The starting design was an antibody Fv set against a helical face of a homeodomain phBC6A51-type domain-containing protein from the Microgenomates group.

Target sequence: MDTDSKREETKIKICDFLKQGMFKKDASKMSGISEDTYLRWYKEDTDFADRVEASILEYKQSLIINLTQASITNPRIALEILRTRWAKEWEPSNLREAERAERLLTWV

Starting design: VH: EVKLVESGGGLVKPGGSLKLSCAASGFILSSHSMSWVRQTPEKRLEWVVSIYTEGIANYLDSVKGRFTVSRDNARNILYLQMTSLRSEDTAMYFCARWNLSTDSYVRAMDVWGAGTSVTVSS VL: DVLMTQTPLSLPVSLGDQASISCRSSQTLLTSTGKNKLDWFLQKPGQSPKLLIYKASTRASGVPDRFSGSGSGTDFTLKISRVEAEDLGVYYCFQNSYYPFTFGGGTKLEIK

The predicted pose of the binder on its target:
């Protein structure tokens, strides 16, 4: 197997790990390359960069689907989705500044 | 509605600096790679820079070291800081959003702003 | 750098005609995973470019089916089956397989 074929197999492995929700650093390590090699390939290989970002997006989409399904039977989850996506509509306007200030004070 | 609005262009002397802004609405800027593309007075299009969601950027060689792309994710604004400007940098500057296809694993510049004009002349 | 050569530079047509625009790249745009990273844009007078075709042959959302893209590797074609007034403007091909990303020089579609 030549160097290009080995690199392609490694890129496939990285993307498969990313589709499962692994962080980029860990996906690279589990696939047998350094973070520096990963960043170089990402910057230089436009097809790899596209595949990496699509793989992460697929994972994100799967989580949204799962969260939406869970919201059918759990009103707290439905409310959290609404407050995340339509925050202005679902927070009382007279409390918005106080809640925003408190969130700033409690961030870590 | 997905929209991009550029601003900050103007007339500047060679060696000068400008900072362009691209205000995004209708989508989360940090979720997409973004580019600046310029159109010369001769109507040629030239890719200038792309910035990826993790902040890695690739530049056209002739602007490397002079131009810096950045984002303010809280304000949903993309910037292009231009320094050491030359007459050949004269162009209409567009910001563009890349949209990613999970079906085919390619991306394309699907939304462009109207552009902001930069003129570098003595 | 990948040179993108468009022909013709100007394409005068009558409304209802078929139009064909060629784009040739100095290097193959076909990736190791079998994708042609070649896009087509239309810039109407006074407007910014708009995406028509990506991946050589896939129409962007909202693009009428009278637009079709074809080709692979280094030779690509955009066809308009029946030109309408709204199709007039400058067409650009664009490659994003290799940095720097590069555009063709443009083809102006105009009325005879």
């Amino acid at each position: 197997m030549d160097t290009d074929s080995k690199r392609e197999e490694t890129k496939i492995k990285i993307c498969d790990f990313l589709k499962q929700g692994m962080f980029k650093k860990d996906a690279s390590k589990m696939s047998g390359i350094s973070e520096d090699t990963y960043l170089r390939w990402y910057k230089e290989d436009t097809d790899f960069a596209d595949r990496v970002e699509a793989s992460i997006l697929e994972y994100k989409q799967s989580l949204i689907i799962n969260l939406t399904q869970a919201s059918i039977t759990n009103p707290r989850i439905a409310l959290e989705i609404l407050r995340t996506r339509w925050a202005k509509e679902w927070e009382p306007s007279n409390l918005r500044e106080a809640e925003r200030a408190e969130r700033l004070l409690t961030w870590v | 509605e997905v929209k991009l609005v550029e601003s900050g262009g103007g007339l500047v002397k060679p060696g000068g600096s400008l900072k362009l802004s691209c205000a995004a609405s209708g989508f989360i800027l940090s979720s997409h790679s973004m580019s600046w593309v310029r159109q010369t007075p001769e109507k040629r299009l030239e890719w200038v820079v792309s910035i990826y969601t993790e902040g890695i950027a690739n530049y056209l060689d002739s602007v490397k070291g002079r131009f810096t792309v950045s984002r303010d994710n809280a304000r949903n604004i993309l910037y292009l800081q231009m320094t050491s400007l030359r007459s050949e940098d004269t162009a209409m500057y567009f910001c563009a959003r890349w949209n990613l296809s999970t079906d085919s694993y390619v991306r394309a510049m699907d939304v462009w702003g109207a552009g902001t004009s930069v003129t570098v002349s003595s | 750098d990948v040179l993108m050569t468009q022909t013709p530079l100007s394409l005068p047509v009558s409304l209802g005609d078929q139009a064909s625009i060629s784009c040739r790249s100095s290097q193959t745009l076909l990736t190791s995973t079998g994708k042609n990273k070649l896009d087509w844009f239309l810039q109407k007078p006074g407007q910014s470019p708009k995406l028509l075709i990506y991946k050589a042959s896939t129409r962007a959302s909202g693009v009428p089916d009278r637009f079709s893209g074809s080709g692979s590797g280094t030779d690509f074609t955009l066809k308009i089956s029946r030109v309408e007034a709204e199709d007039l403007g400058v067409y650009y091909c664009f490659q994003n397989s290799y940095y720097p990303f590069t555009f063709g020089g443009g083809t102006k579609l105009e009325i005879k």

Numbering is sequential along each chain; H: and L: mark the antibody's heavy and light chains, and unprefixed residues belong to the target. CDR-H2 lay against Tyr42 and Lys43, CDR-H3 ran from Asp50 to Glu58, and the light chain met Thr46, Asp47 and Asp50. All structures and effects here came from computational prediction, not measurement. Each mutant was compared with the baseline, the best design up to that point.

The first mutant was H:R107L + L:T31N + L:S97Y. H:Arg107 had formed a salt bridge with Asp50, L:Thr31 had touched Asp47, and the backbone of L:Ser97 had hydrogen-bonded to Thr46. After these substitutions, the binder was predicted to bind more loosely, so the start remained the baseline. The model could not place the mutant reliably. Losing the salt bridge was a plausible cause, though not an isolated one.

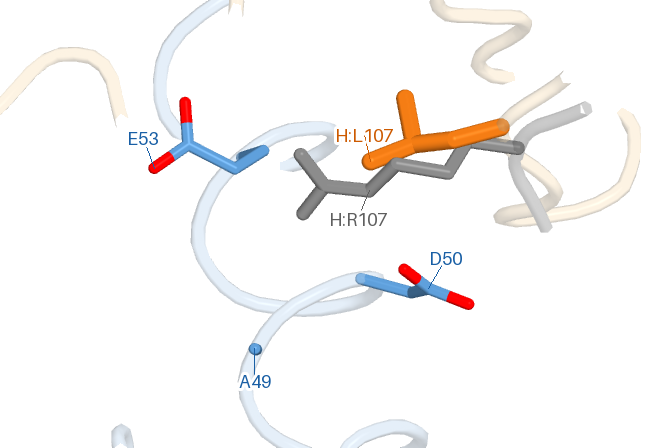
H:R107L near Ala49, Asp50 and Glu53, with the old side chain gray, the new one orange and target residues blue. These views use one predicted model apiece and draw its polar contacts as dashes; only those that persist from model to model count as bonds in the text.

H:I56V shortened a side chain resting on Tyr42 and Lys43. Predicted affinity was similar to the baseline's. Valine kept only the Lys43 contact, suggesting that the extra methyl group mattered little. Isoleucine stayed.

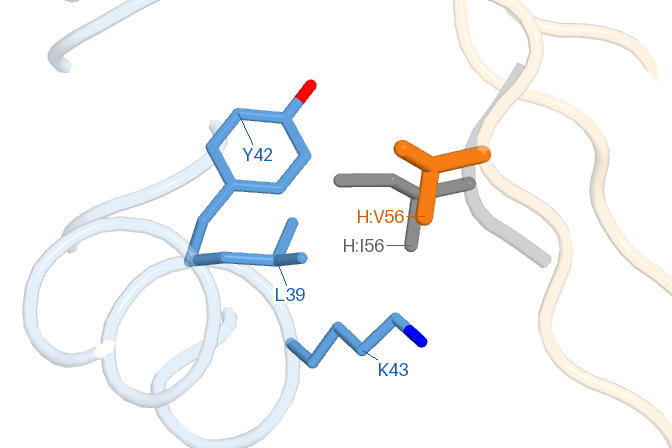
H:I56V beside Leu39, Tyr42 and Lys43.

Next came L:S97D, at the serine bonded to Thr46. The predicted outcome was no change, so it was set aside. Aspartate kept the hydrogen bond, probably because a backbone bond depends little on the side chain.

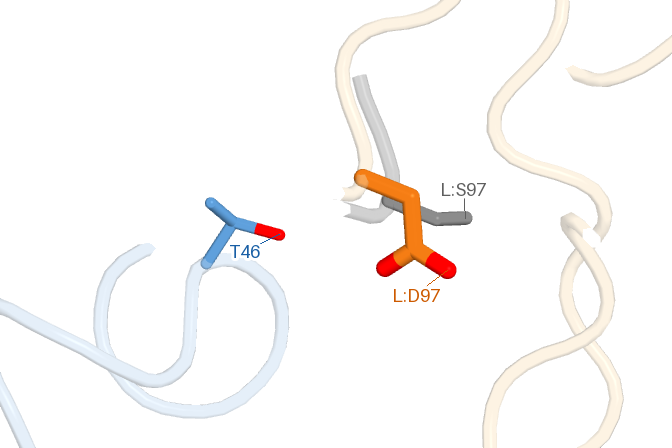
L:S97D beside Thr46.

L:K37R replaced a lysine that hydrogen-bonded to Thr46 and paired with Asp50. With it, the binder was predicted to bind tighter, and this became the baseline. Arginine formed salt bridges with both Asp47 and Asp50, while H:Ala57 and H:Asn58 gained hydrogen bonds to Lys43. Spanning two carboxylates with one broad guanidinium group apparently outweighed the loss of several light-chain bonds to Thr46.

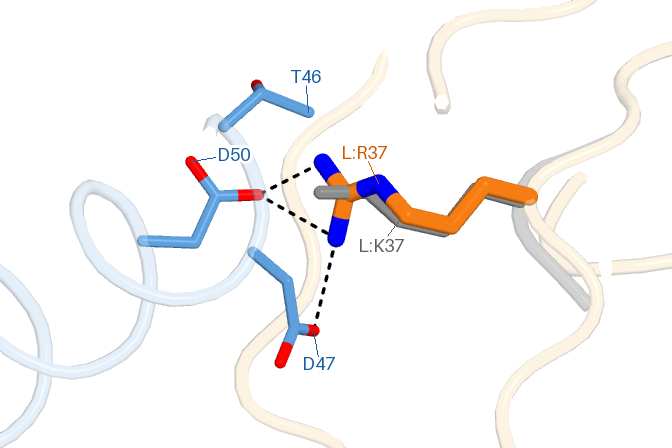
L:K37R with Thr46, Asp47 and Asp50.

H:Y52R exchanged a ring that lay against Tyr42 and Ala49. Modelled affinity was similar, and tyrosine stayed. Arginine preserved that packing, hydrogen-bonded to Thr46 and paired with Asp50 and Glu53. Its neighbors H:Thr53, H:Glu54 and H:Asn58 each lost a contact, perhaps cancelling the gain.

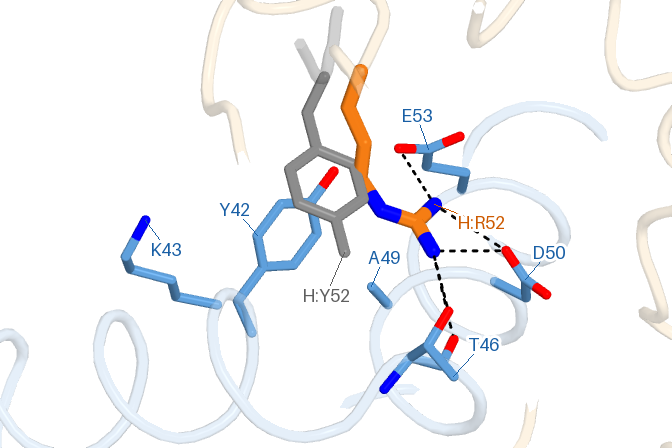
H:Y52R among Tyr42, Lys43, Thr46, Ala49, Asp50 and Glu53.

H:Y52I + H:R107N + L:K35M + L:F101N altered that same tyrosine, the salt-bridge partners of Asp50 and Asp47, and a phenylalanine touching Thr46. The predicted outcome was a steep decline, and the mutant was discarded. No dependable binding arrangement emerged. Removing two positive charges from an acidic patch probably hurt, but two aromatic rings went with them.

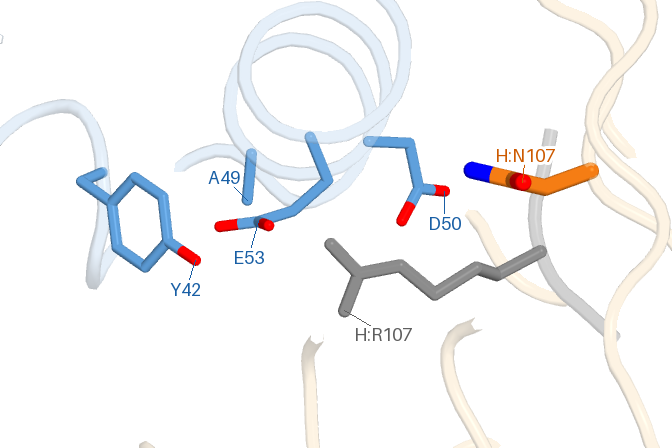
H:R107N near Tyr42, Ala49, Asp50 and Glu53.

In H:L100Q + H:V106N + L:K35Y, the leucine had packed against Asp50, Glu53 and Ala54, the valine had grazed Asp50, and the lysine had paired with Asp47. Afterward, the binder was expected to bind more loosely, so the baseline stood. H:Gln100 touched Leu57 instead, and the other two made no lasting contact. The lost salt bridge and the more polar CDR-H3 may both have contributed.

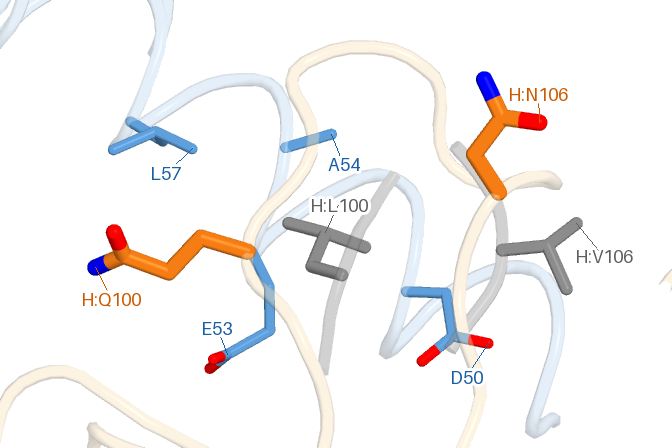
H:L100Q + H:V106N near Asp50, Glu53, Ala54 and Leu57.

H:Y52R + H:L100V + L:T33S revisited the tyrosine and leucine, and trimmed a threonine that hydrogen-bonded to Asp47 and touched Arg51. Predicted affinity was higher, and all three were carried forward. H:Arg52 rebuilt its polar network, L:Ser33 kept threonine's contacts, and H:Val100 only brushed Leu57. H:Tyr105 gained contacts with Asp47 and Asp50. Since H:Y52R alone had been neutral, the gain seemed to require one or both of its companions.

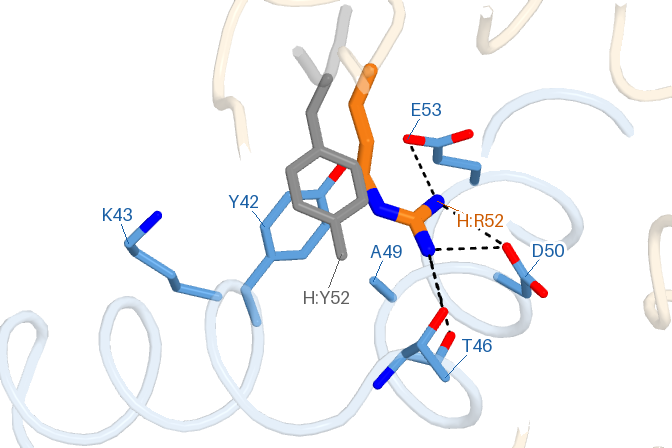
H:Y52R with Tyr42, Lys43, Thr46, Ala49, Asp50 and Glu53.

H:N58Y enlarged an asparagine that by then scarcely reached Lys43. The predicted outcome was a decline, and asparagine was kept. Tyrosine packed against Lys43, but hydrogen bonds from H:Arg52 to Thr46 and from H:Ala57 to Lys43 disappeared. The bulky ring may have nudged CDR-H2 out of position.

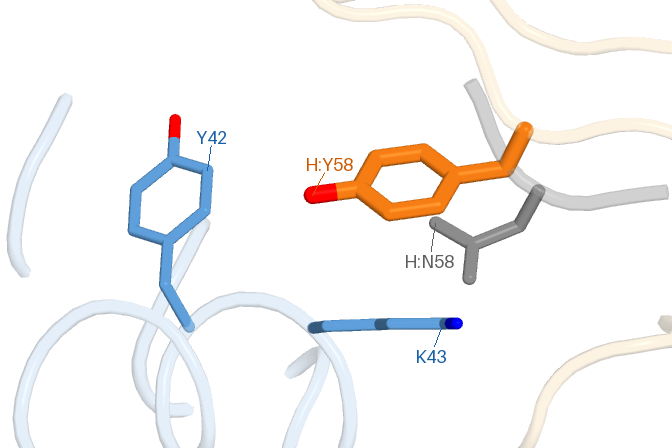
H:N58Y beside Tyr42 and Lys43.

H:I56V + H:W98R + H:V100L + H:T102L followed. The isoleucine had rested on Tyr42 and Lys43, the valine had brushed Leu57, and neither the tryptophan nor the threonine had held a stable contact. After these substitutions, the binder was predicted to bind tighter, giving a new baseline. H:Leu100 covered Glu53 and Ala54, H:Leu102 covered Ala54 and Leu57, and H:Tyr105 regained Lys19. H:Val56 kept both contacts, while H:Arg98 only skimmed Thr46 and Asp50. Better nonpolar coverage of the helix was a reasonable explanation, although the added charge could also have helped.

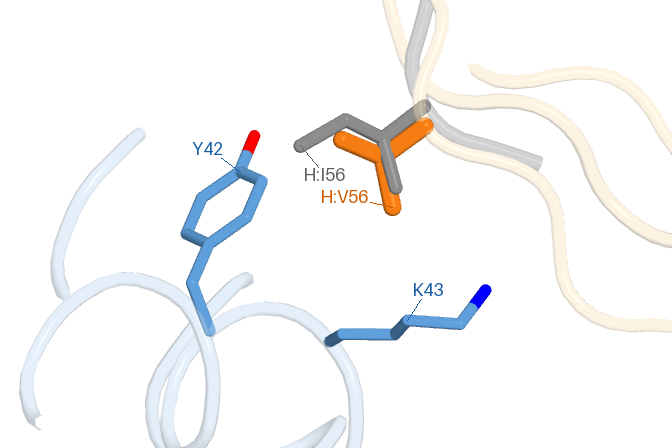
H:I56V against Tyr42 and Lys43.

H:R52N + H:L100K + L:S33Q + L:R37K changed both arginines that bridged pairs of acidic residues, the leucine over Ala54, and the serine bonded to Asp47. Modelled affinity was far lower, and none was retained. H:Asn52 merely hydrogen-bonded to Tyr42, H:Lys100 found no regular partner, and L:Gln33 touched only Arg51. L:Lys37 bonded to Thr46 and Asp50 but missed Asp47. Charge pairing and packing probably suffered together.

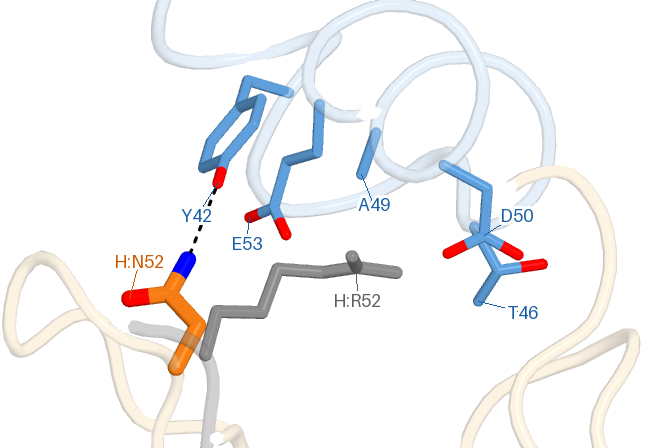
H:R52N near Tyr42, Thr46, Ala49, Asp50 and Glu53.

H:L100M + H:L102W + H:Y105D replaced the two helix-covering leucines and a tyrosine that hydrogen-bonded to Lys19 and Glu58 while lying across Arg51 and Ala54. The predicted outcome was a large decline, leaving the baseline in place. H:Met100 touched Leu57, H:Trp102 touched Leu57 and Gln61, and H:Asp105 made no persistent contact. H:Arg107 also lost its salt bridges. The loop seemed to have shifted off Ala54, possibly in part because aspartate was short and repelled by the acidic surface.

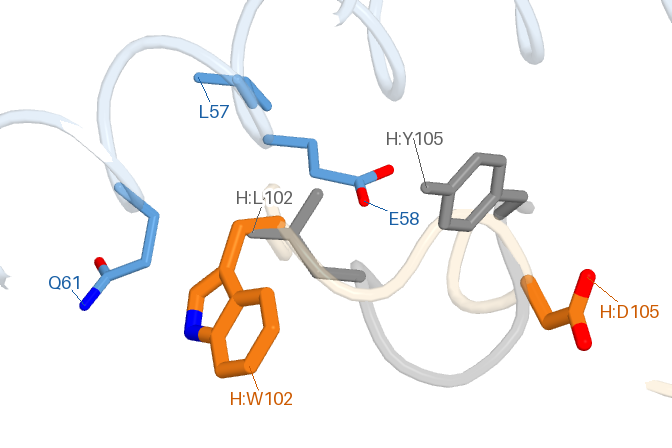
H:L102W + H:Y105D near Leu57, Glu58 and Gln61, with the old binder superimposed on the new pose.

In H:T53L + H:V106T + L:S32I, the heavy-chain residues had grazed Glu53 and Asp50, respectively, and the serine had hydrogen-bonded to Glu8. With these substitutions, the binder was expected to bind as before, and they were not adopted. Both heavy-chain contacts stayed marginal, while L:Ile32 traded the hydrogen bond for packing against Asp4 and Glu8. These peripheral positions appeared tolerant.

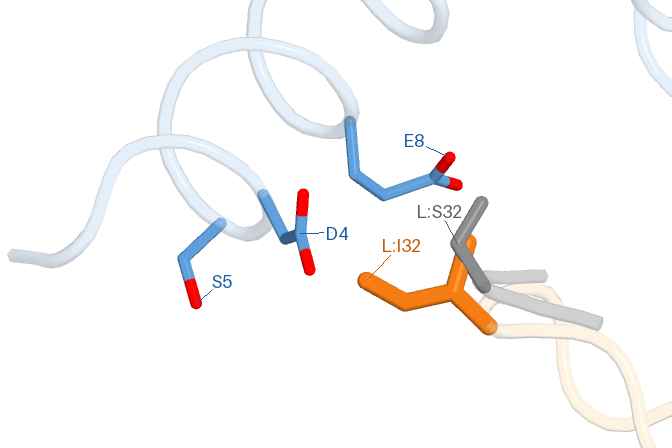
L:S32I beside Asp4, Ser5 and Glu8.

H:N58K replaced an asparagine that was again hydrogen-bonded to the Lys43 backbone. Predicted affinity was similar, so asparagine remained. Lysine only lightly touched Lys43 and Glu44, and H:Ala57 lost its bond to Lys43. The contacts did not explain why these losses cost so little.

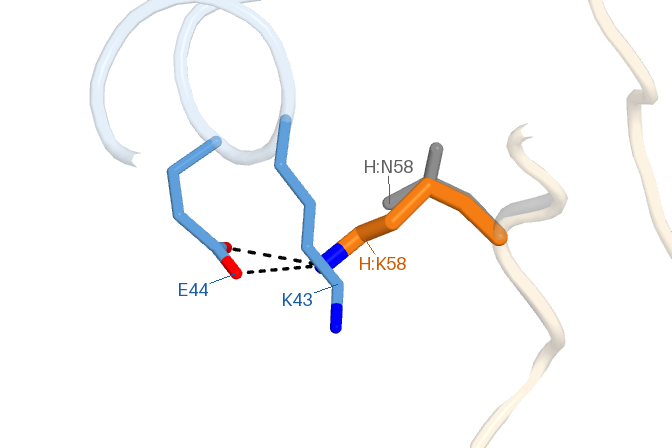
H:N58K near Lys43 and Glu44, with the old binder superimposed on the new pose.

The best design overall carried H:Y52R + H:I56V + H:W98R + H:T102L + L:T33S + L:K37R. Its interface was modelled with confidence, and it was predicted to bind far better than the start.

Final design: VH: EVKLVESGGGLVKPGGSLKLSCAASGFILSSHSMSWVRQTPEKRLEWVVSIRTEGVANYLDSVKGRFTVSRDNARNILYLQMTSLRSEDTAMYFCARRNLSLDSYVRAMDVWGAGTSVTVSS VL: DVLMTQTPLSLPVSLGDQASISCRSSQTLLTSSGKNRLDWFLQKPGQSPKLLIYKASTRASGVPDRFSGSGSGTDFTLKISRVEAEDLGVYYCFQNSYYPFTFGGGTKLEIK

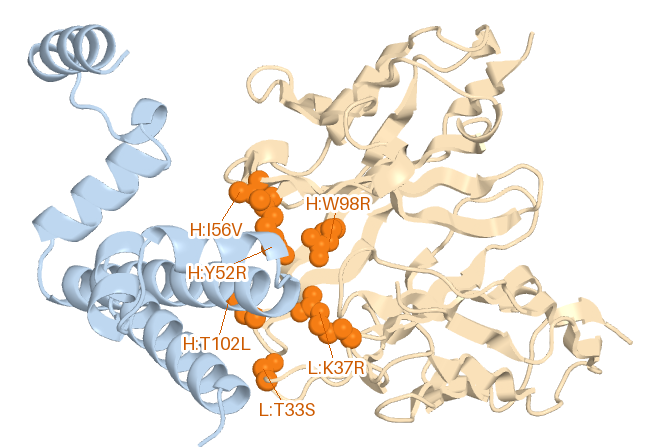
The whole final complex, with the target pale blue, the binder pale orange and side chains differing from the start as orange spheres.

Overall, the predictions favored positive charge facing Asp47, Asp50 and Glu53, supplied by L:Arg37, L:Lys35, H:Arg52 and H:Arg107. Only the arginine at L:37 showed a predicted benefit on its own. The predictions also favored leucines at H:100 and H:102 over Ala54 and Leu57, and tyrosine at H:105 spanning Lys19 to Glu58, though that evidence came from combined substitutions. Valine or isoleucine sufficed at H:56 against Tyr42 and Lys43, and a small hydroxyl side chain at L:33 suited Asp47. The predictions argued against a bulky ring at H:58, and against combinations that stripped positive charge from the acidic patch or put polar or charged residues at H:100 or aspartate at H:105.